The starting design is a nanobody that lies against a helical face of the putative bacterioferritin BfrB from Mycobacteriaceae.

Target sequence: MTATDTPKTKFNALLHDQIGHEFTASQQYIAIAAYFDDADLPQLAAHFYKQAVEERNHAMMIVRYLIDRRVSVEIPRWGR

Starting nanobody: QVQLVETGGGLVQAGGSLRLSCATSGFISSNSFLGWYRQAPGKERELVASIFGYRSPNYADSVKGRFTISRDNAKNTISLEMNSLKPDDTAVYYCNIVDFGEGLRGNWGQGTQVTVSS

Structure prediction before any mutation:
């Protein structure tokens, strides 16, 4: 026997975790891009800045989904 | 500081195959961005293939389906299997590892020359 919205609550929790993963990946790609930019490799830097945008867009797709479902959205704070 | 040594380059006829290897002095971790890059004369260095953590490998469109990147964590090596080589693949090939677990670290080796004759 499941608690009331346990499977739905777990799915929403997993989606919130995935938002964090996508934003973390986006920030990591920005760091990689900055590394190459500082090394005077601007085409490589541009590639990774673009990857960062793609990961950010993936995160925002999940955010939009949760908003459309009227689920409270909490964006994980990155500090590590 | 992580040191990287690329090997396996050479002269090969179009349609041939080569396997590049990158030996690293550091450990390859789940936080590592592992990449093979190439630089042809007169061009900037470009990304060819990458592994980021446990995600599926990524490839430049120009090599997709022909090249395979892999890693062997036990041997601290990264490999690039190159098949169906074309003259346009002629370049110096470099590996680079960026590890976020200990800050942003990466070094370039001298690379290994790949020359594909028609």

Numbering is sequential along each chain, not by an antibody scheme. The nanobody's CDR1 and CDR2 present Phe33 and Phe52 around target Tyr29, while CDR3 covers target Gln28, Ile32 and Tyr35. The framework joins in: its Tyr37 and Trp108 meet target Phe36, and its Leu47 meets target His47 and Phe48. All structures and binding changes here are computed predictions, not measurements.

## Mutant 1: position 98

We first change valine 98 to leucine, at a CDR3 position that rests against target Tyr35. As a result, predicted affinity rises, and this mutant becomes the parent sequence. Leucine keeps Tyr35 and also reaches the target's Ile32 and Phe36, so its extra length probably fills a hydrophobic space that valine leaves open.

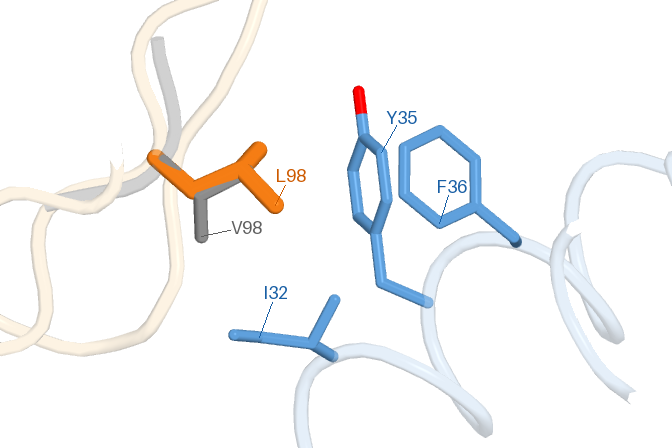
Valine 98 to leucine beside target Ile32, Tyr35 and Phe36, with the old side chain gray, the new one orange and target residues blue. These views use one predicted model apiece and draw its polar contacts as dashes; some don't hold up in repeat predictions, and the text doesn't count them.

## Mutant 2: position 106

Next is glycine 106 to arginine, where CDR3 only grazes target Tyr35. Binding is predicted to suffer, so the parent stays. Arginine lies against Tyr35, but the nanobody's Phe100 loses target Ala31, suggesting that the long side chain disturbs the loop's fit.

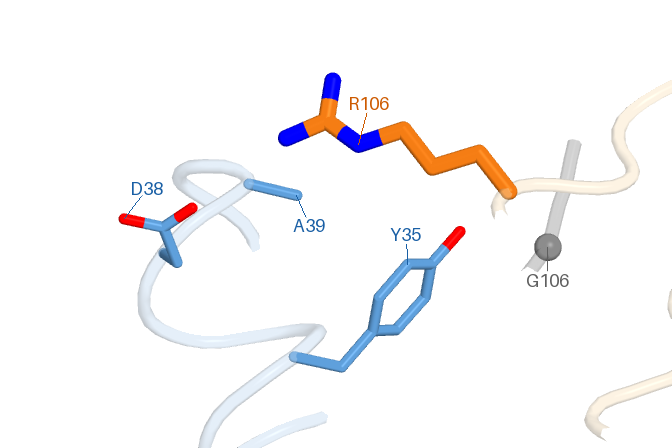
Glycine 106 to arginine near target Tyr35, Asp38 and Ala39.

## Mutant 3: position 33

Changing phenylalanine 33 to leucine alters a CDR1 contact with target Ile32 and Phe48. The mutant is predicted to perform on par with the parent and is not kept. Leucine holds the same partners, so the ring seems dispensable. A new hydrogen bond from nanobody Asn58 to target Gln51 brings no evident benefit.

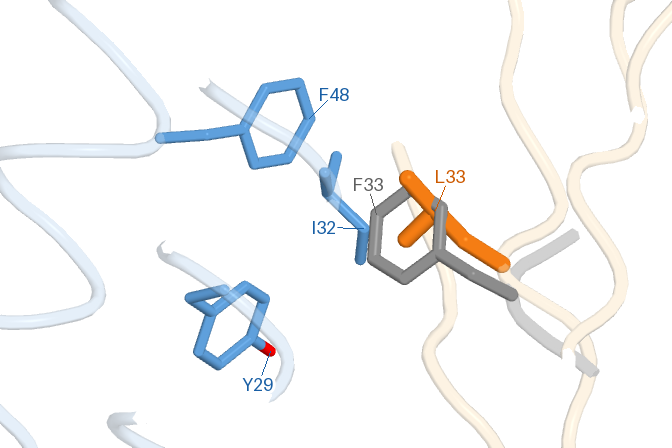
Phenylalanine 33 to leucine with target Tyr29, Ile32 and Phe48.

## Mutant 4: position 98

Now we take leucine 98 to phenylalanine, amid target Ile32, Tyr35 and Phe36. The replacement gains predicted affinity and is carried forward. The partners are unchanged, but a broad, flat ring plausibly fits this largely aromatic patch more closely.

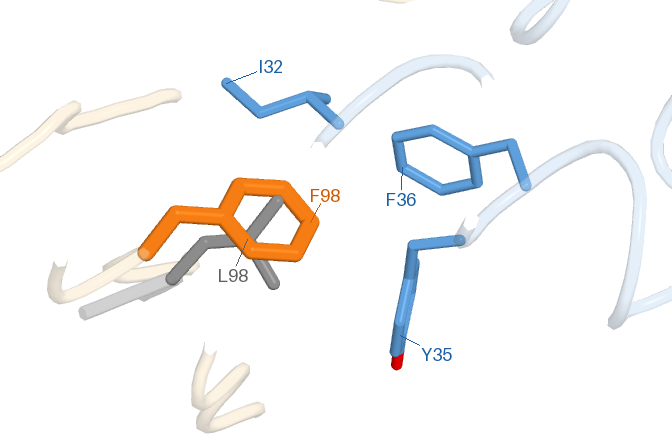
Leucine 98 to phenylalanine among target Ile32, Tyr35 and Phe36.

## Mutant 5: position 52

In CDR2, phenylalanine 52 to leucine replaces a ring lying over target Ala25, Gln28 and Tyr29. Modelled binding is essentially unchanged, and the parent stands. Leucine covers the same residues, apparently supplying enough nonpolar surface.

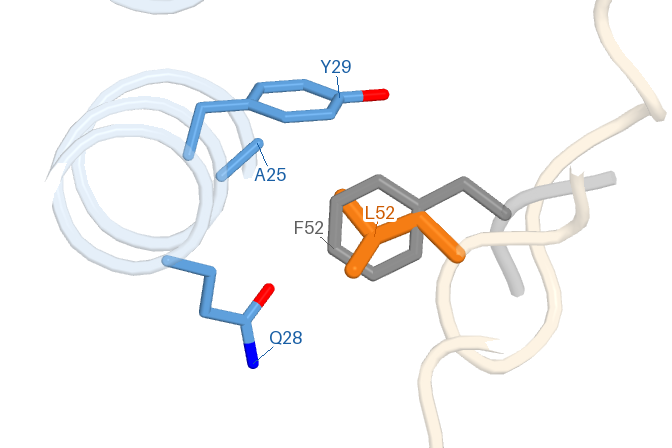
Phenylalanine 52 to leucine against target Ala25, Gln28 and Tyr29.

## Mutant 6: position 98

Going from phenylalanine 98 to tyrosine adds a hydroxyl to the ring that meets target Ile32, Tyr35 and Phe36. This mutant is predicted to perform worse than the parent and is dropped. Tyrosine loses Phe36, and nanobody Glu44 leaves target Leu41, although the Gly106 backbone gains a hydrogen bond to target Tyr35. The hydroxyl is probably awkward to bury in this nonpolar spot.

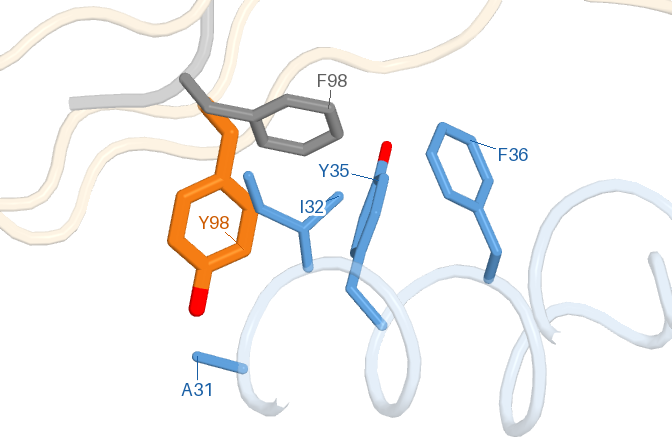
Phenylalanine 98 to tyrosine with target Ala31, Ile32, Tyr35 and Phe36.

## Mutant 7: positions 33 and 99

This mutant combines phenylalanine 33 to histidine with aspartate 99 to glutamate. In the current parent, Phe33 touches target Tyr29, Ile32 and Phe48, while Asp99 in CDR3 has no lasting partner on the target. Together the replacements raise predicted affinity, and both are kept. Histidine retains Ile32 and Phe48 but gives up Tyr29, and glutamate also stays clear of the target. The contacts do not explain the gain, and neither replacement can be credited alone.

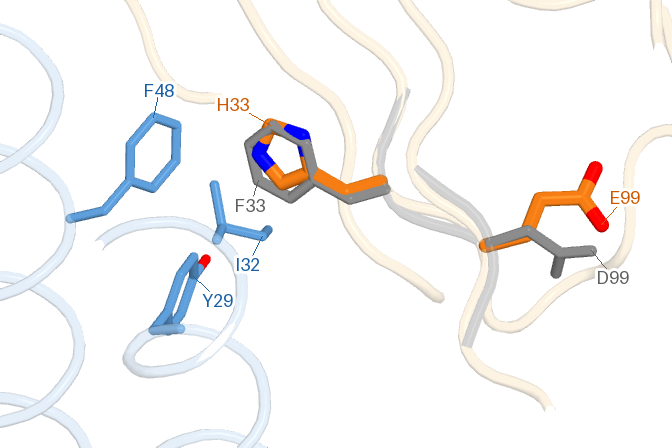
Phenylalanine 33 to histidine and aspartate 99 to glutamate, with target Tyr29, Ile32 and Phe48.

## Mutant 8: positions 100 and 104

Within CDR3, we pair phenylalanine 100 to tryptophan with leucine 104 to serine. Phe100 sits against target Gln28 and Ile32, and Leu104 against target Ala31, Ile32 and Tyr35. Predicted binding is impaired, so neither is kept. Tryptophan holds only Gln28, and serine comes away from the target. Uncovering Ile32 is a likely cost, though this mutant cannot divide the loss between the replacements.

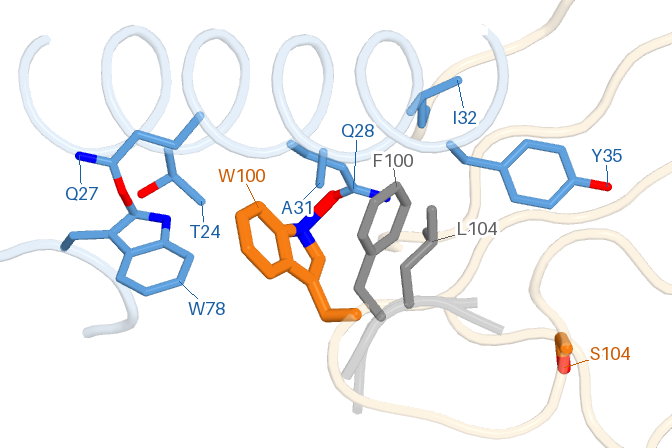
Phenylalanine 100 to tryptophan and leucine 104 to serine near target Gln28, Ala31, Ile32 and Tyr35.

## Mutant 9: position 52

We revisit phenylalanine 52 to leucine, still over target Ala25, Gln28 and Tyr29, now with His33 and Glu99 in the nanobody. The mutant is predicted to outperform the parent sequence and takes its place. Leucine keeps those partners, while nanobody Asn31 gains a hydrogen bond to target Gln28 and nanobody Glu44 leaves target Gln43. Since this replacement was neutral earlier, its value seems to depend on context: perhaps smaller residues at both 33 and 52 let CDR1 settle closer.

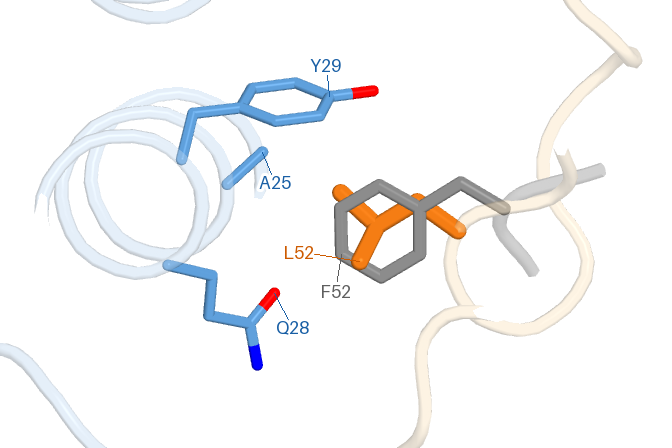
Phenylalanine 52 to leucine beside target Ala25, Gln28 and Tyr29.

## Mutant 10: position 58

Changing asparagine 58 to isoleucine affects a CDR2 residue that just brushes target Tyr29 and Gln51. Predicted affinity falls, and the parent is retained. Isoleucine engages both more fully, but the Asn31 hydrogen bond disappears, nanobody Phe98 loses target Phe36, and nanobody Leu104 loses target Ala31. The local gain seems to unseat CDR3.

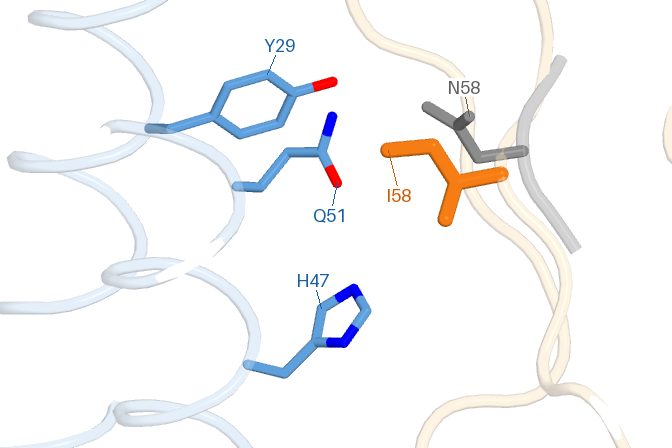
Asparagine 58 to isoleucine with target Tyr29, His47 and Gln51.

## Mutant 11: position 98

Taking phenylalanine 98 to leucine removes the ring that lies among target Ile32, Tyr35 and Phe36. Modelled binding weakens, so phenylalanine stays. Leucine reaches the same residues, but hydrogen bonds are lost from nanobody Asn31 to target Gln28 and from nanobody Trp108 to target Tyr35. Again, the ring seems to fill the site better.

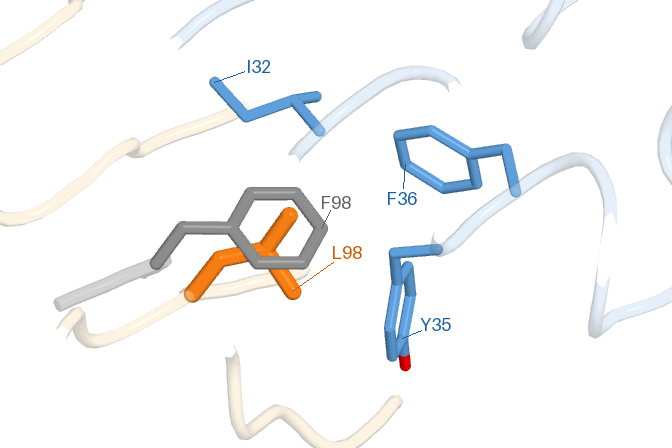
Phenylalanine 98 to leucine among target Ile32, Tyr35 and Phe36.

## Mutant 12: position 100

Next, phenylalanine 100 to asparagine puts a small polar group at the contact with target Gln28 and Ile32. The mutant is predicted to fall short of the parent and is set aside. Asparagine only skims Gln28, and nanobody Leu104 loses target Tyr35. Nanobody Asn31 now bonds to Gln28 through a backbone atom instead. Losing the nonpolar cover over Ile32 is the likely cause.

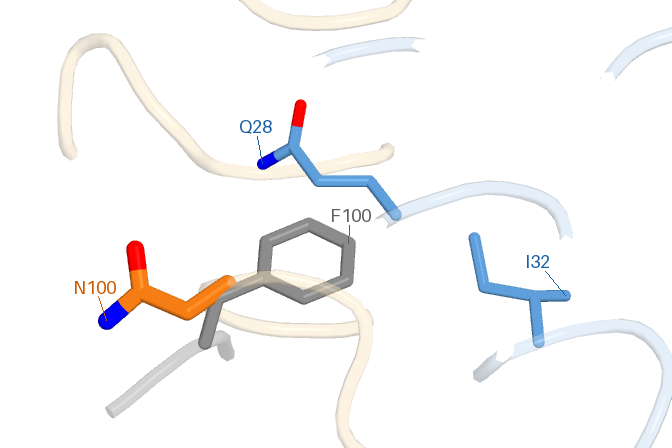
Phenylalanine 100 to asparagine beside target Gln28 and Ile32.

## Mutant 13: position 98

We try phenylalanine 98 to tyrosine in the newer parent, where the ring still meets target Ile32, Tyr35 and Phe36. Predicted affinity drops sharply, and the parent stands. Tyrosine again misses Phe36, nanobody Leu104 leaves target Ala31 and Ile32, and the Asn31 hydrogen bond goes. Accommodating the hydroxyl apparently displaces neighbouring parts of CDR3.

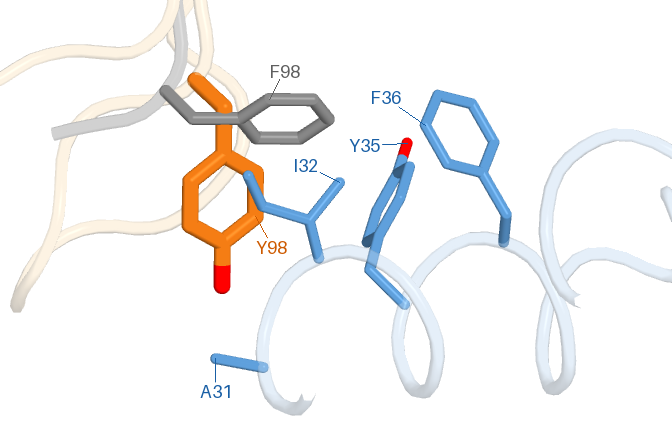
Phenylalanine 98 to tyrosine near target Ala31, Ile32, Tyr35 and Phe36.

## Mutant 14: position 34

In CDR1, leucine 34 to valine shortens a residue with no persistent hold on the target. Computed binding is about the same, and the mutant is not adopted. Valine also stays out of the interface. The nanobody's Asn31 bond and Leu52 contact with target Gln28 both lapse, so neither appears essential.

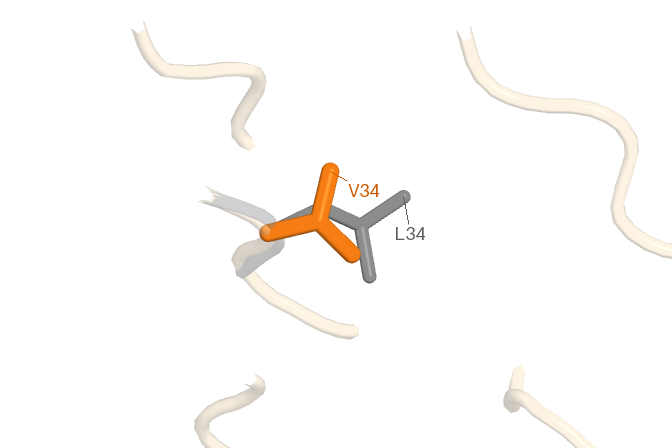
Leucine 34 to valine, with no target residue close enough to draw.

## Mutant 15: position 58

Now asparagine 58 to phenylalanine places a ring where the nanobody lightly touches target Tyr29 and Gln51. The mutant is predicted to match the parent, which we keep. The ring meets target His47 instead, while nanobody Leu52 loses target Gln28, and these changes may simply cancel.

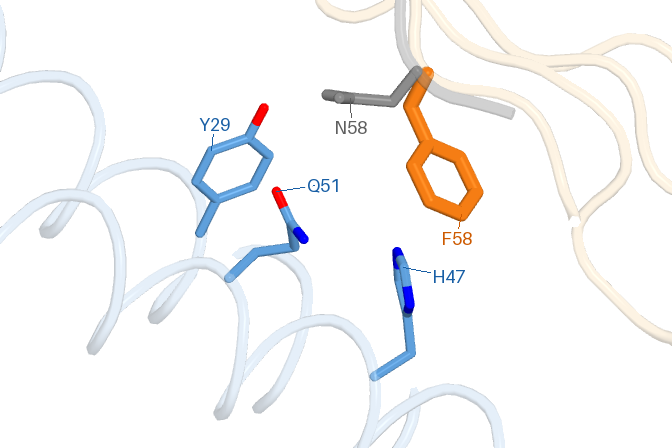
Asparagine 58 to phenylalanine near target Tyr29, His47 and Gln51.

## Mutant 16: position 100

Here phenylalanine 100 to tryptophan is made alone, enlarging the ring against target Gln28 and Ile32. Predicted affinity declines, and the replacement is dropped. Tryptophan keeps Gln28 but misses Ile32, while the nanobody's Asn31 and Leu52 both lose Gln28. The larger ring is probably unable to sit as phenylalanine does, even with Leu104 intact.

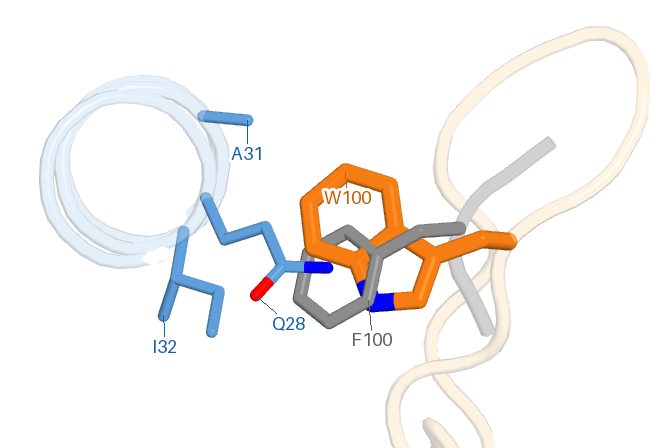
Phenylalanine 100 to tryptophan with target Gln28, Ala31 and Ile32.

## Mutant 17: position 100

Changing phenylalanine 100 to alanine cuts the side chain facing target Gln28 and Ile32 back to a methyl group. Modelled binding is severely impaired, and the parent remains. Alanine scarcely reaches Gln28, and the Asn31 hydrogen bond is lost. Every substitute here gives up Ile32, which suggests that contact is central to the ring's value.

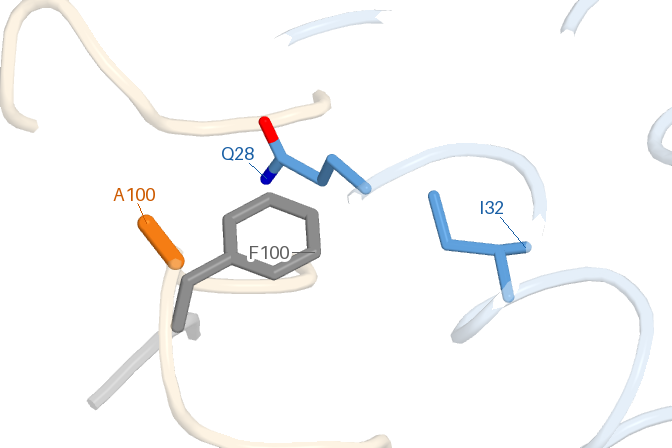
Phenylalanine 100 to alanine beside target Gln28 and Ile32.

## Mutant 18: positions 58 and 98

We combine asparagine 58 to glutamine, at the fringe of target Tyr29 and Gln51, with phenylalanine 98 to tryptophan, amid target Ile32, Tyr35 and Phe36. The mutant is predicted to do worse than the parent and is discarded. Glutamine forms a hydrogen bond to Gln51, but tryptophan misses Phe36, nanobody Leu104 loses Tyr35, and the Asn31 bond goes. Crowding at 98 would fit the tyrosine results, though the replacements are not tested separately.

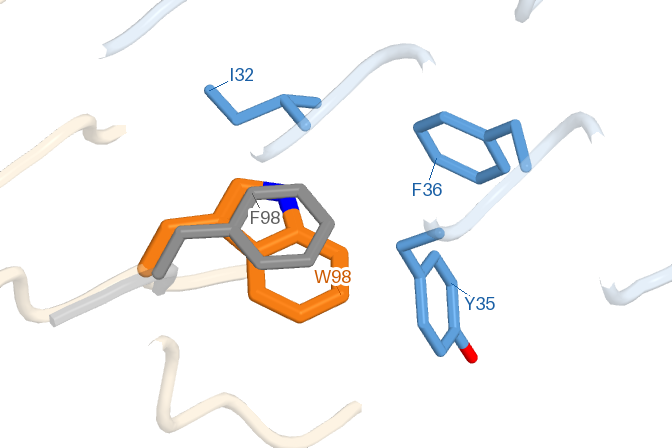
Phenylalanine 98 to tryptophan among target Ile32, Tyr35 and Phe36.

## Mutant 19: positions 31 and 98

This mutant joins asparagine 31 to aspartate with phenylalanine 98 to leucine. Asn31 hydrogen-bonds to target Gln28, and Phe98 lies against target Ile32, Tyr35 and Phe36. Predicted affinity decreases, leaving the parent in place. Aspartate only grazes Gln28, and although leucine keeps the ring's partners, nanobody Trp108 loses its bond to Tyr35. Leucine alone already does this and fares worse, so aspartate's own effect is unclear.

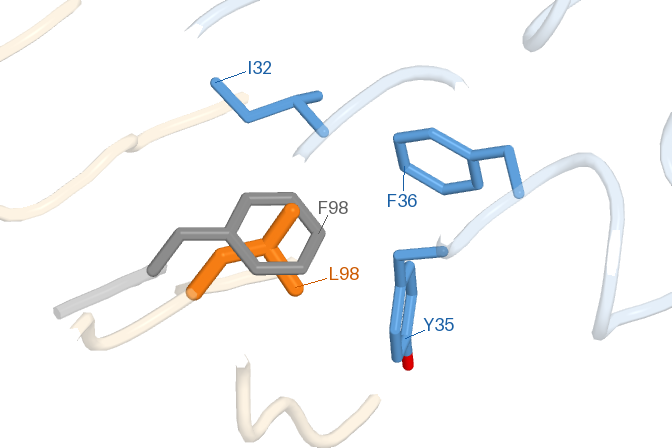
Phenylalanine 98 to leucine beside target Ile32, Tyr35 and Phe36.

## The resulting design

The best design overall is mutant 9, carrying phenylalanine 33 to histidine, phenylalanine 52 to leucine, valine 98 to phenylalanine and aspartate 99 to glutamate. It is predicted to bind far better than the start, with moderate confidence in the modelled interface.

Final nanobody: QVQLVETGGGLVQAGGSLRLSCATSGFISSNSHLGWYRQAPGKERELVASILGYRSPNYADSVKGRFTISRDNAKNTISLEMNSLKPDDTAVYYCNIFEFGEGLRGNWGQGTQVTVSS

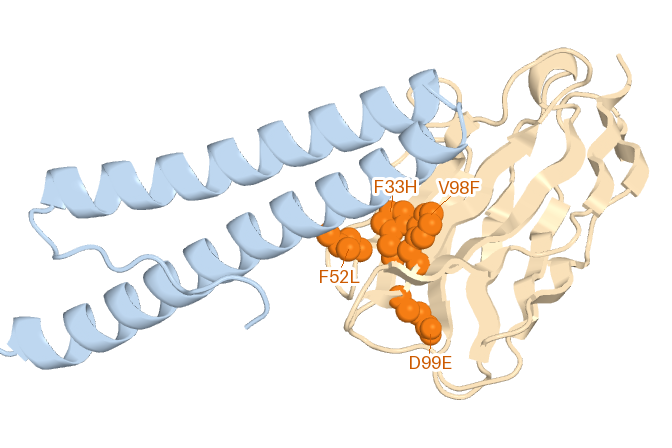
The final complex, with the target pale blue, the nanobody pale orange and side chains that differ from the start as orange spheres.

## What this target wants

The predictions favor close nonpolar coverage of the target's Ile32, Tyr35 and Phe36. Phenylalanine suits nanobody position 98, where it reaches Phe36, and position 100, where it bridges target Gln28 and Ile32. Leu104 and the framework's Tyr37 and Trp108 surround this patch, and Leu47 extends the contact to target His47 and Phe48.

Nearby, moderate size suffices: His33 lies against target Ile32 and Phe48, and Leu52 over target Ala25, Gln28 and Tyr29. The modelled polar contacts include nanobody Asn31 to target Gln28, Trp108 to target Tyr35, and salt bridges from Arg55 to target Glu22 and Glu55, though the importance of those bridges is untested.

The predictions argue against a hydroxyl or a smaller side chain at 98, and probably extra bulk there too. They also disfavor shrinking or enlarging Phe100, and placing arginine at 106 or isoleucine at 58. A new contact at the rim seems worth little if it loosens CDR3's hold on the hydrophobic centre.